# Reshaping a minibinder for a glycosyl hydrolase family 36 domain

The target, a glycosyl hydrolase family 36 C-terminal domain-containing protein from an Actinomycetota bacterium: MWVPNEMLGMHVGAKKSHTTGRSQSIELRALTAFFGWMGVECDPQKLDDHDRGVLRDAIALHKRHRSLLHSGDTVRFDLDDDSALAHGVYATDRTEAILAYVQLQTSPWLVVPRWRIPGLLPDRTYTVTPLPLGTSGGIGHTRPEWMSSPVTCTGRELAVVGLQPPSMWPESGMLVHIRS

The starting binder, 94 residues long: MTVRLYAMIAIEGGGKVDMEYQLQITYDDGTVETEEFGAEEIKRILEKYRDNPEVRRLMRKARRATRRLRREVRKGLTREELRELYRELRAELQ

In silico complex, binder last:
């Protein structure tokens, strides 16, 4: 079982949790580690029940998508919003992707710029859905419709128009599944 | 111990606009408490953290920001004016 570098550097289950609360939520740390061959070799007694549940569910999600995560091409994105970052993996045949969008600080934009996702097959139709790992789905009525109901769009639309991200608090993130 | 206040403007369907806040308290041992609240909940935050002078100071700022936003919205704002007001309010709170 392999633990991602970010998880190893944080020493899951021992760090700041000894006094309740953390600098970052376990959800965000698990989301960050998701792309680095998630695994757990930590003392479960040092995690509270909430954190153990989040980590267990993240591991299960990682197992369901292991083939893509292991074999896919790593991608990063140039966002118009400098307060956020996005990255993930594309399947080598570009039929599938799992991407993370992370809000590092509050956006300086009242309306967050759209997240353009180039590099998929332009004439291929994809279904876009959120995955159940992350800390926030947005603030109230800024939640985009694709996060509530799956939408379909072409790779060209993803590259040129992009996805509307939700407005999120600092140190929040979400996972997006794009599948043909 | 540090206390930080983050703010955003929530824009609802139908054009309703108000402030939303996140309070973050980082203690000396590195633990962090967070509270997410709307403008209507500032009194609850003041009561919960009544012994914390920094929270009291930031909640006074939050009340002023909320009153200013609501006043300017009632006067009518263009989208660009709202964007500019947001940048000002965000800068004042950070």
């Amino acid at each position: 079982m392999w633990v991602p570098n970010e998880m190893l550097g944080m020493h899951v289950g021992a760090k700041k949790s000894h006094t309740t609360g953390r600098s970052q939520s376990i959800e965000l740390r698990a989301l960050t580690a998701f792309f680095g061959w998630m695994g757990v070799e930590c003392d479960p007694q040092k995690l509270d029940d909430h954190d153990r549940g989040v980590l267990r569910d993240a591991i299960a999600l990682h197992k369901r998508h292991r083939s893509l995560l292991h074999s896919g091409d790593t991608v990063r994105f140039d966002l118009d919003d400098d307060s956020a970052l996005a990255h993930g993996v594309y399947a080598t045949d570009r039929t599938e992707a799992i991407l993370a969008y992370v809000q590092l600080q509050t956006s300086p934009w009242l309306v967050v710029p759209r997240w353009r996702i180039p590099g998929l097959l332009p004439d291929r139709t994809y279904t876009v859905t959120p995955l159940p790992l992350g800390t926030s789905g947005g603030i109230g009525h800024t939640r985009p419709e694709w996060m509530s109901s799956p939408v379909t769009c072409t790779g060209r639309e993803l590259a040129v128009v992009g996805l509307q991200p939700p407005s999120m608090w600092p140190e929040s993130g979400m996972l997006v599944h794009i599948r043909s | 111990m540090t206390v930080r206040l983050y703010a955003m403007i929530a824009i609802e369907g139908g054009g309703k606009v108000d402030m939303e806040y996140q309070l973050q308290i980082t203690y000396d041992d590195g633990t962090v408490e967070t509270e997410e609240f709307g403008a209507e909940e500032i009194k609850r935050i003041l009561e919960k953290y009544r012994d914390n002078p920094e929270v009291r100071r930031l909640m006074r700022k939050a009340r002023r920001a909320t009153r200013r936003l609501r006043r300017e919205v009632r006067k009518g704002l263009t989208r660009e004016e709202l964007r500019e007001l947001y940048r000002e309010l965000r800068a004042e709170l950070q």

The binder's three strands initially face a target patch around Trp169, Pro170 and His141, while its third helix lies along the target loop from Thr106 to Leu110. All structures and binding effects here are computed and would need experiments to confirm them.

## Y6Q/M8Q/Q22M

Problem: Binder Tyr6, Met8 and Gln22 all touch target Trp169, and the first two also reach target Thr106. What does Y6Q/M8Q/Q22M do?

Solution: The variant scores far below the starting design and has no reliable docked position. Polar glutamines probably cover the tryptophan poorly, though no change is tested alone.

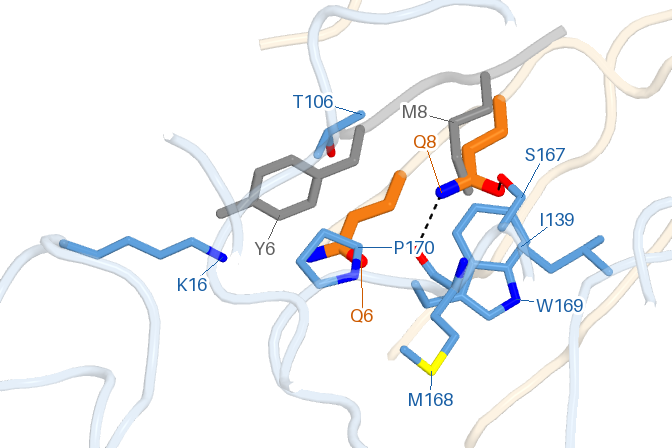
M8Q and Y6Q near target Thr106 and Trp169, with old side chains gray, new ones orange and target residues blue. The close-ups each come from a single predicted structure, whose polar contacts are dashed; the description keeps to bonds found in a majority of the models.

## E36K/Y86D

Problem: Binder Glu36, in strand 3, touches target Trp169. Binder Tyr86, in helix 3, rests against target Pro108, Trp109 and Leu110 and hydrogen-bonds to the target's Ser107 backbone. How does E36K/Y86D fare?

Solution: It is predicted to diminish binding sharply, leaving the placement uncertain. Aspartate likely suits that nonpolar surface badly, and the charge reversal at 36 may contribute.

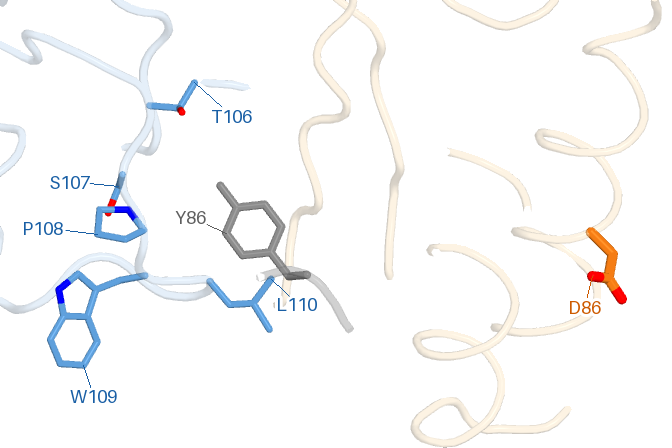
Y86D, overlaid on the earlier pose, beside target Pro108, Trp109 and Leu110.

## I11F/Q24R

Problem: Binder Ile11, in strand 1, touches target Leu110, while binder Gln24, in strand 2, has no lasting partner. What follows from I11F/Q24R?

Solution: The pair is predicted to boost binding and becomes the best design so far. Phe11 reaches target Val111 as well as Leu110. Arg24 forms a salt bridge with target Glu171 and a hydrogen bond to the target's Pro170 backbone. Either the broader nonpolar contact or the charge pairing could explain the gain.

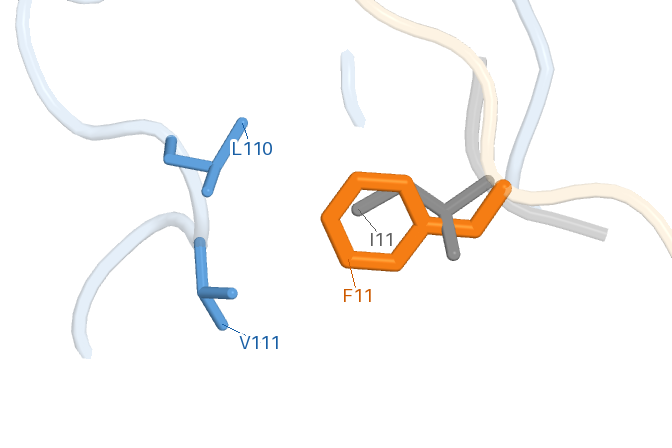
I11F beside target Leu110 and Val111.

## Q22K

Problem: Binder Gln22, in strand 2, lies against target Trp169. What happens with Q22K?

Solution: This variant scores far below the best design so far. Lys22 still touches the tryptophan, but binder Arg24 loses its bond to target Pro170. A second positive charge nearby may unsettle the arginine.

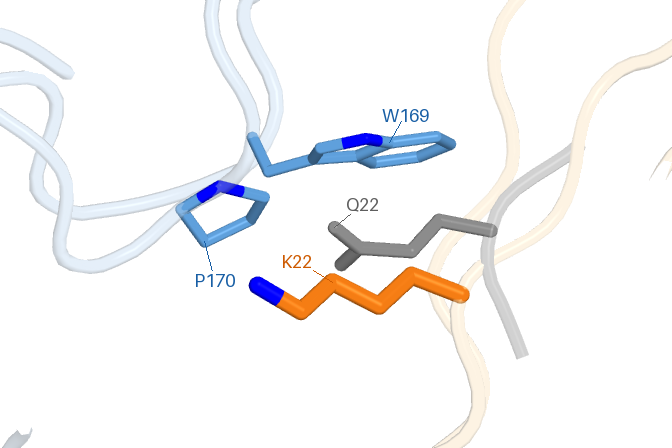
Q22K beside target Trp169 and Pro170.

## M8I/R24N

Problem: Binder Met8 now touches target His141, Ser167 and Trp169, and binder Arg24 bonds to target Pro170 and Glu171. How does M8I/R24N compare?

Solution: Predicted binding is diminished. Ile8 meets target Ile139 and Trp169, while Asn24 finds no regular partner. Asparagine presumably lacks the reach and charge for Glu171, though the branched isoleucine may also cost something.

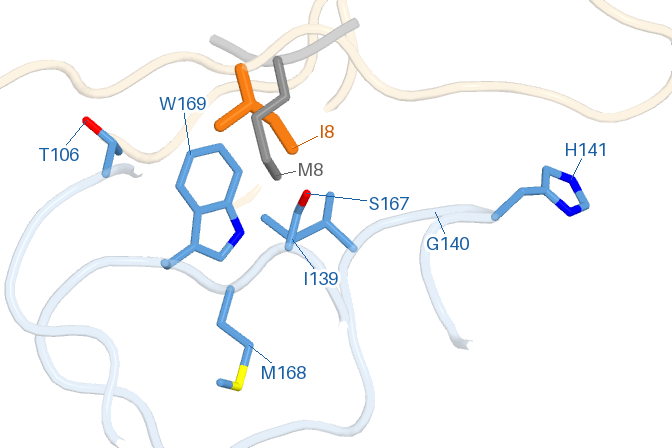
M8I among target Ile139, His141, Ser167 and Trp169.

## E36L/Y86S

Problem: Binder Glu36 touches target Trp169, and binder Tyr86 lies along the target's Ser107–Leu110 stretch. What does E36L/Y86S do?

Solution: It scores far below the best design so far. The binder shifts, with Leu36 touching target Gly137 and Trp169 and Ser86 making no stable contact. Serine is probably too small to replace the ring.

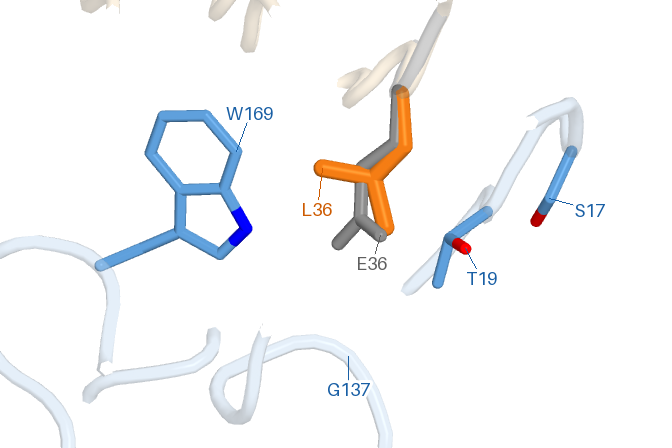
E36L near target Gly137 and Trp169, with the old binder overlaid on the new pose.

## A10V/Y86E

Problem: Binder Ala10, in strand 1, meets target His141, while binder Tyr86 covers target Pro108 through Leu110. What comes of A10V/Y86E?

Solution: A steep fall in binding is predicted, and no dependable pose emerges. Glutamate may bring charge onto a nonpolar surface, valine may crowd the histidine, or both.

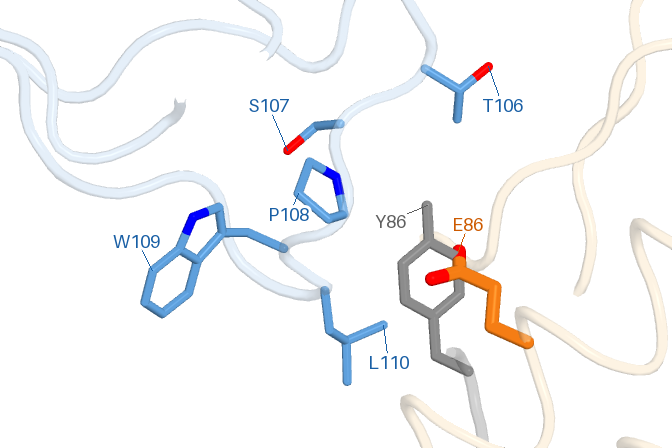
Y86E beside target Pro108, Trp109 and Leu110.

## Y86L/Q94N

Problem: Binder Tyr86 sits against the target's Ser107–Leu110 stretch, and the binder's terminal Gln94 hydrogen-bonds to target Thr106. How does Y86L/Q94N fare?

Solution: The variant scores far below the best design so far, with no trustworthy placement. Leucine's failure suggests that nonpolar character alone is insufficient at 86, although shortening residue 94 could share the blame.

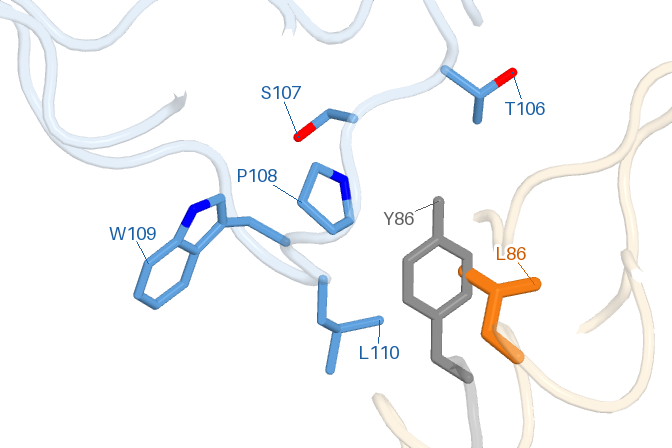
Y86L beside the target loop from Thr106 to Leu110.

## A10D

Problem: The methyl group of binder Ala10 touches target His141. What is the effect of A10D?

Solution: This single change is predicted to diminish binding greatly, and the complex cannot be modelled with confidence. The spot may be too tight or too shielded from water for a carboxylate.

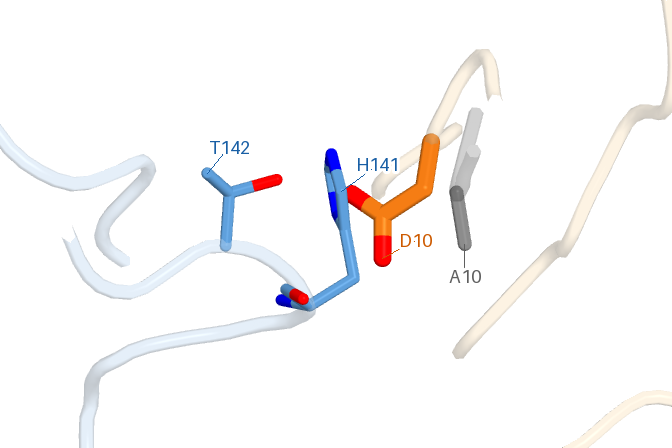
A10D, overlaid on the earlier pose, near target His141 and Thr142.

## E20D/R24P/E36Q

Problem: Binder Glu20 and Glu36 touch target Trp169, and binder Arg24 engages target Pro170 and Glu171. What does E20D/R24P/E36Q do?

Solution: It scores far below the best design so far and yields no convincing docking. Proline cannot form the salt bridge and tends to disrupt strands, making it a plausible but unproven culprit.

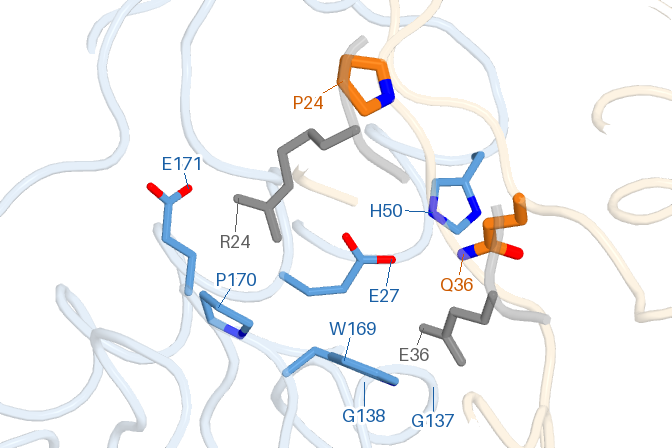
R24P and E36Q, overlaid on the earlier pose, near target Trp169, Pro170 and Glu171.

## R83Q

Problem: Binder Arg83, in helix 3, leans on target Leu110. What happens with R83Q?

Solution: The change is predicted to boost binding, so it joins the best design so far. Gln83 hydrogen-bonds to the backbone of target Pro108 and Leu110 and touches target Trp109 and Leu110. Its amide, both donor and acceptor, seems well matched to the loop. The binder also shifts: its Thr34 pairs with the backbone of target Thr19, its Glu35 meets target His18, and its Phe11 reaches target Met7.

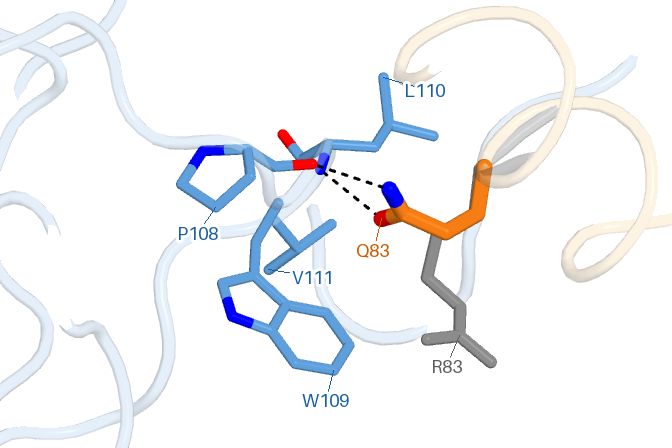
R83Q beside target Pro108, Trp109 and Leu110, with the old binder overlaid on the new pose.

## F11V/R90Y

Problem: Binder Phe11 touches target Pro4, Met7 and Leu110. Binder Arg90, in helix 3, hydrogen-bonds to target Thr106 and Ser107 and touches target Pro108. How does F11V/R90Y compare?

Solution: It scores below the best design so far. Val11 touches only target Val3, while Tyr90 stays on the loop and bonds to the target's Thr106 backbone. The pose moves, and binder Val32 and Thr34 lose their backbone pairing with target Gly21 and Thr19. Valine may be too small to hold the earlier arrangement, but the effects are not separable.

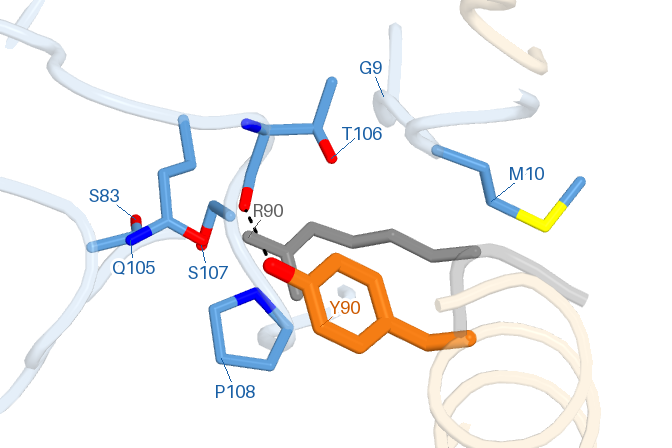
R90Y near target Thr106, Ser107 and Pro108, with the old binder overlaid on the new pose.

## F11M/E20F/Q83H

Problem: Binder Phe11 contacts target Pro4, Met7 and Leu110, binder Glu20 touches target Trp169, and binder Gln83 bonds to the target's Pro108 and Leu110 backbone. What follows from F11M/E20F/Q83H?

Solution: Together they are predicted to diminish binding. In a shifted pose, Met11 keeps only target Leu110, Phe20 turns to target His141, and His83 touches target Trp109 without the hydrogen bonds. Losing the ring at 11 or the amide at 83 could each matter.

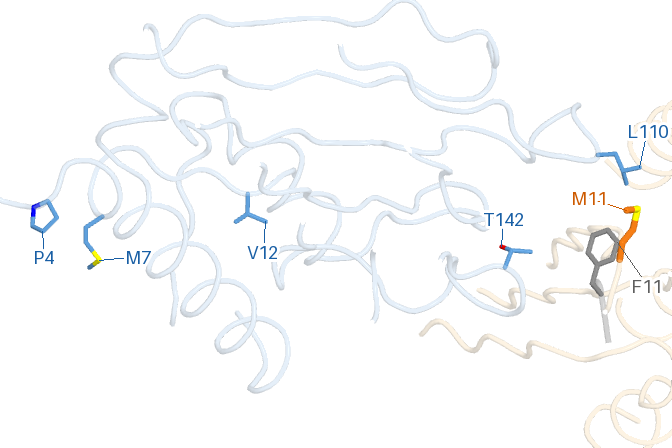
F11M near target Pro4, Met7 and Leu110.

## E35R

Problem: Binder Glu35, in strand 3, hydrogen-bonds to target His18. What does E35R do?

Solution: The variant scores far below the best design so far, and its position on the target is unresolved. The histidine probably favors a hydrogen-bond acceptor here, a role arginine cannot fill.

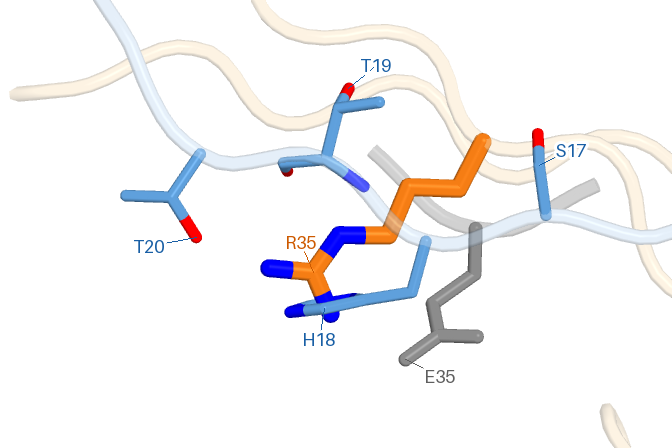
E35R, overlaid on the earlier pose, beside target Ser17, His18 and Thr19.

## Y21F

Problem: Binder Tyr21, in strand 2, only grazes target Trp169. What is the effect of Y21F?

Solution: Predicted binding is essentially unchanged, and Tyr21 stays. Phe21 is just as peripheral, so the hydroxyl seems to add little. Binder Arg90 loses its bond to target Ser107 at no evident cost.

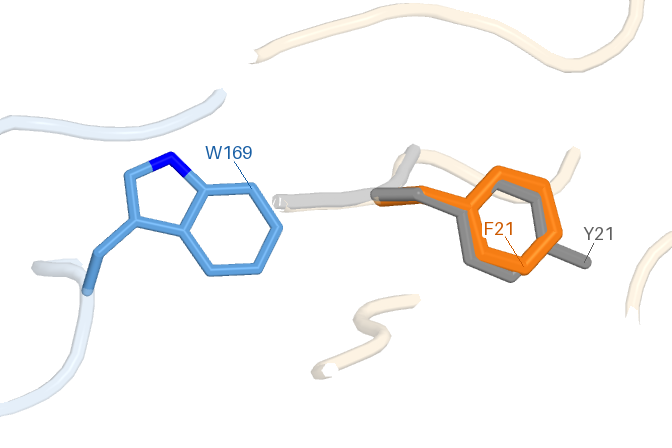
Y21F near target Trp169.

## Y86F

Problem: Binder Tyr86 hydrogen-bonds to the backbone of target Ser107 and touches the next three target residues. How does Y86F fare?

Solution: It scores below the best design so far. Phe86 retains the ring contacts but loses the hydrogen bond, suggesting that the hydroxyl helps in this design. The drop is milder than in variants lacking a ring here, although those all carry a second change.

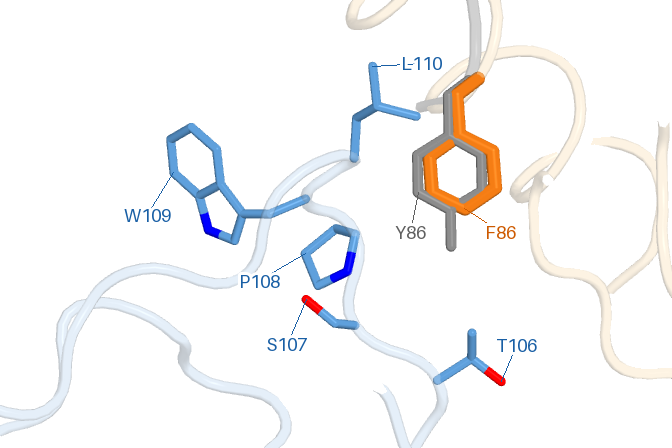
Y86F beside target Ser107, Pro108, Trp109 and Leu110.

## E41M/K48I

Problem: In helix 1, binder Glu41 forms a salt bridge with target Lys16, and binder Lys48 hydrogen-bonds to target His18. What comes of E41M/K48I?

Solution: The pair is predicted to diminish binding severely, with no credible pose remaining. Neither nonpolar replacement can make these bonds, which likely explains the fall.

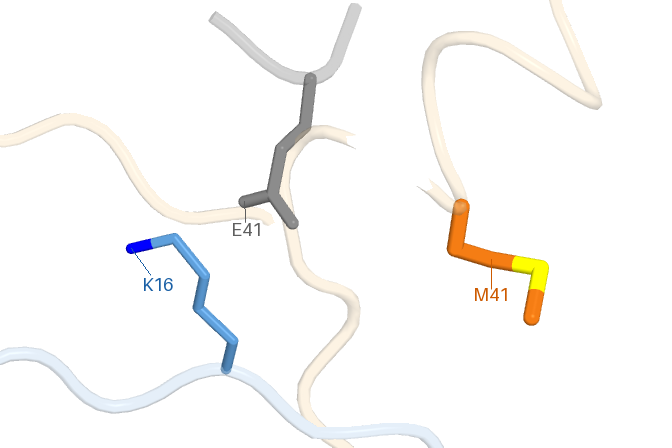
E41M, overlaid on the earlier pose, near target Lys16.

## Y6F/E20I/R90L

Problem: Binder Tyr6 touches target Thr106, Trp169 and Pro170, binder Glu20 touches target Trp169, and binder Arg90 bonds to target Thr106 and Ser107. What does Y6F/E20I/R90L do?

Solution: The variant scores above the best design so far and is kept. Phe6 stays on target Trp169 and Pro170, Ile20 spans target His141 and Trp169, and Leu90 touches target Thr106. Binder Arg4 gains a salt bridge with target Glu171. Better nonpolar packing and that charge pair may outweigh the hydrogen bonds lost at 90 and between binder Tyr86 and target Ser107, but no single change can be credited.

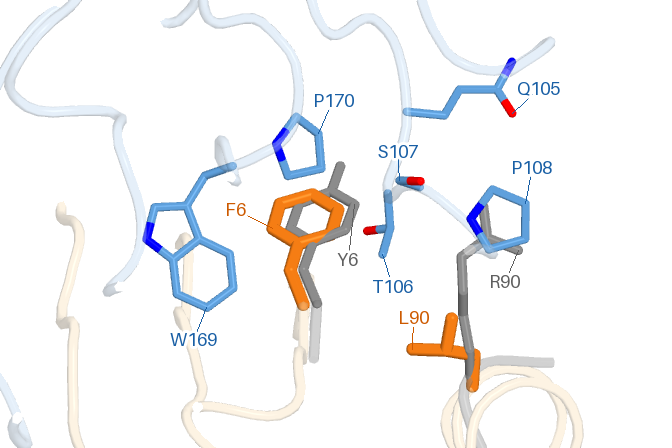
R90L and Y6F near target Thr106, Trp169 and Pro170.

## The resulting design

The overall best carries Y6F/I11F/E20I/Q24R/R83Q/R90L and scores far above the start, with a confidently predicted interface.

Its sequence: MTVRLFAMIAFEGGGKVDMIYQLRITYDDGTVETEEFGAEEIKRILEKYRDNPEVRRLMRKARRATRRLRREVRKGLTREELQELYRELLAELQ

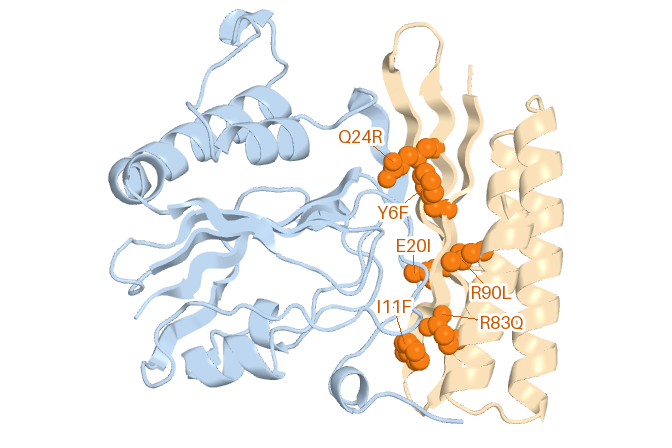
The final complex, target pale blue and binder pale orange, with side chains that differ from the start as orange spheres.

## What this target wants

Around target Trp169 and His141, the predictions favor nonpolar side chains at binder positions 6, 8 and 20, with a small Ala10 and a neutral Gln22. Binder Arg4 and Arg24 complement target Glu171 at the edge of this patch.

At the target's Thr106–Leu110 loop, they favor an aromatic ring at binder position 86, preferably tyrosine, and glutamine at 83 to bond with the backbone. Binder Phe11 bridges target Leu110 and Met7, and leucine is accommodated at 90.

Along target Lys16 through Gly21, they favor backbone pairing with binder strand 3, supported by polar binder Glu35, Glu41 and Lys48.

The clearest changes to avoid, each predicted to be very costly alone, are A10D, Q22K and E35R. Removing the ring at 86, or making both 41 and 48 nonpolar, also accompanies large predicted losses.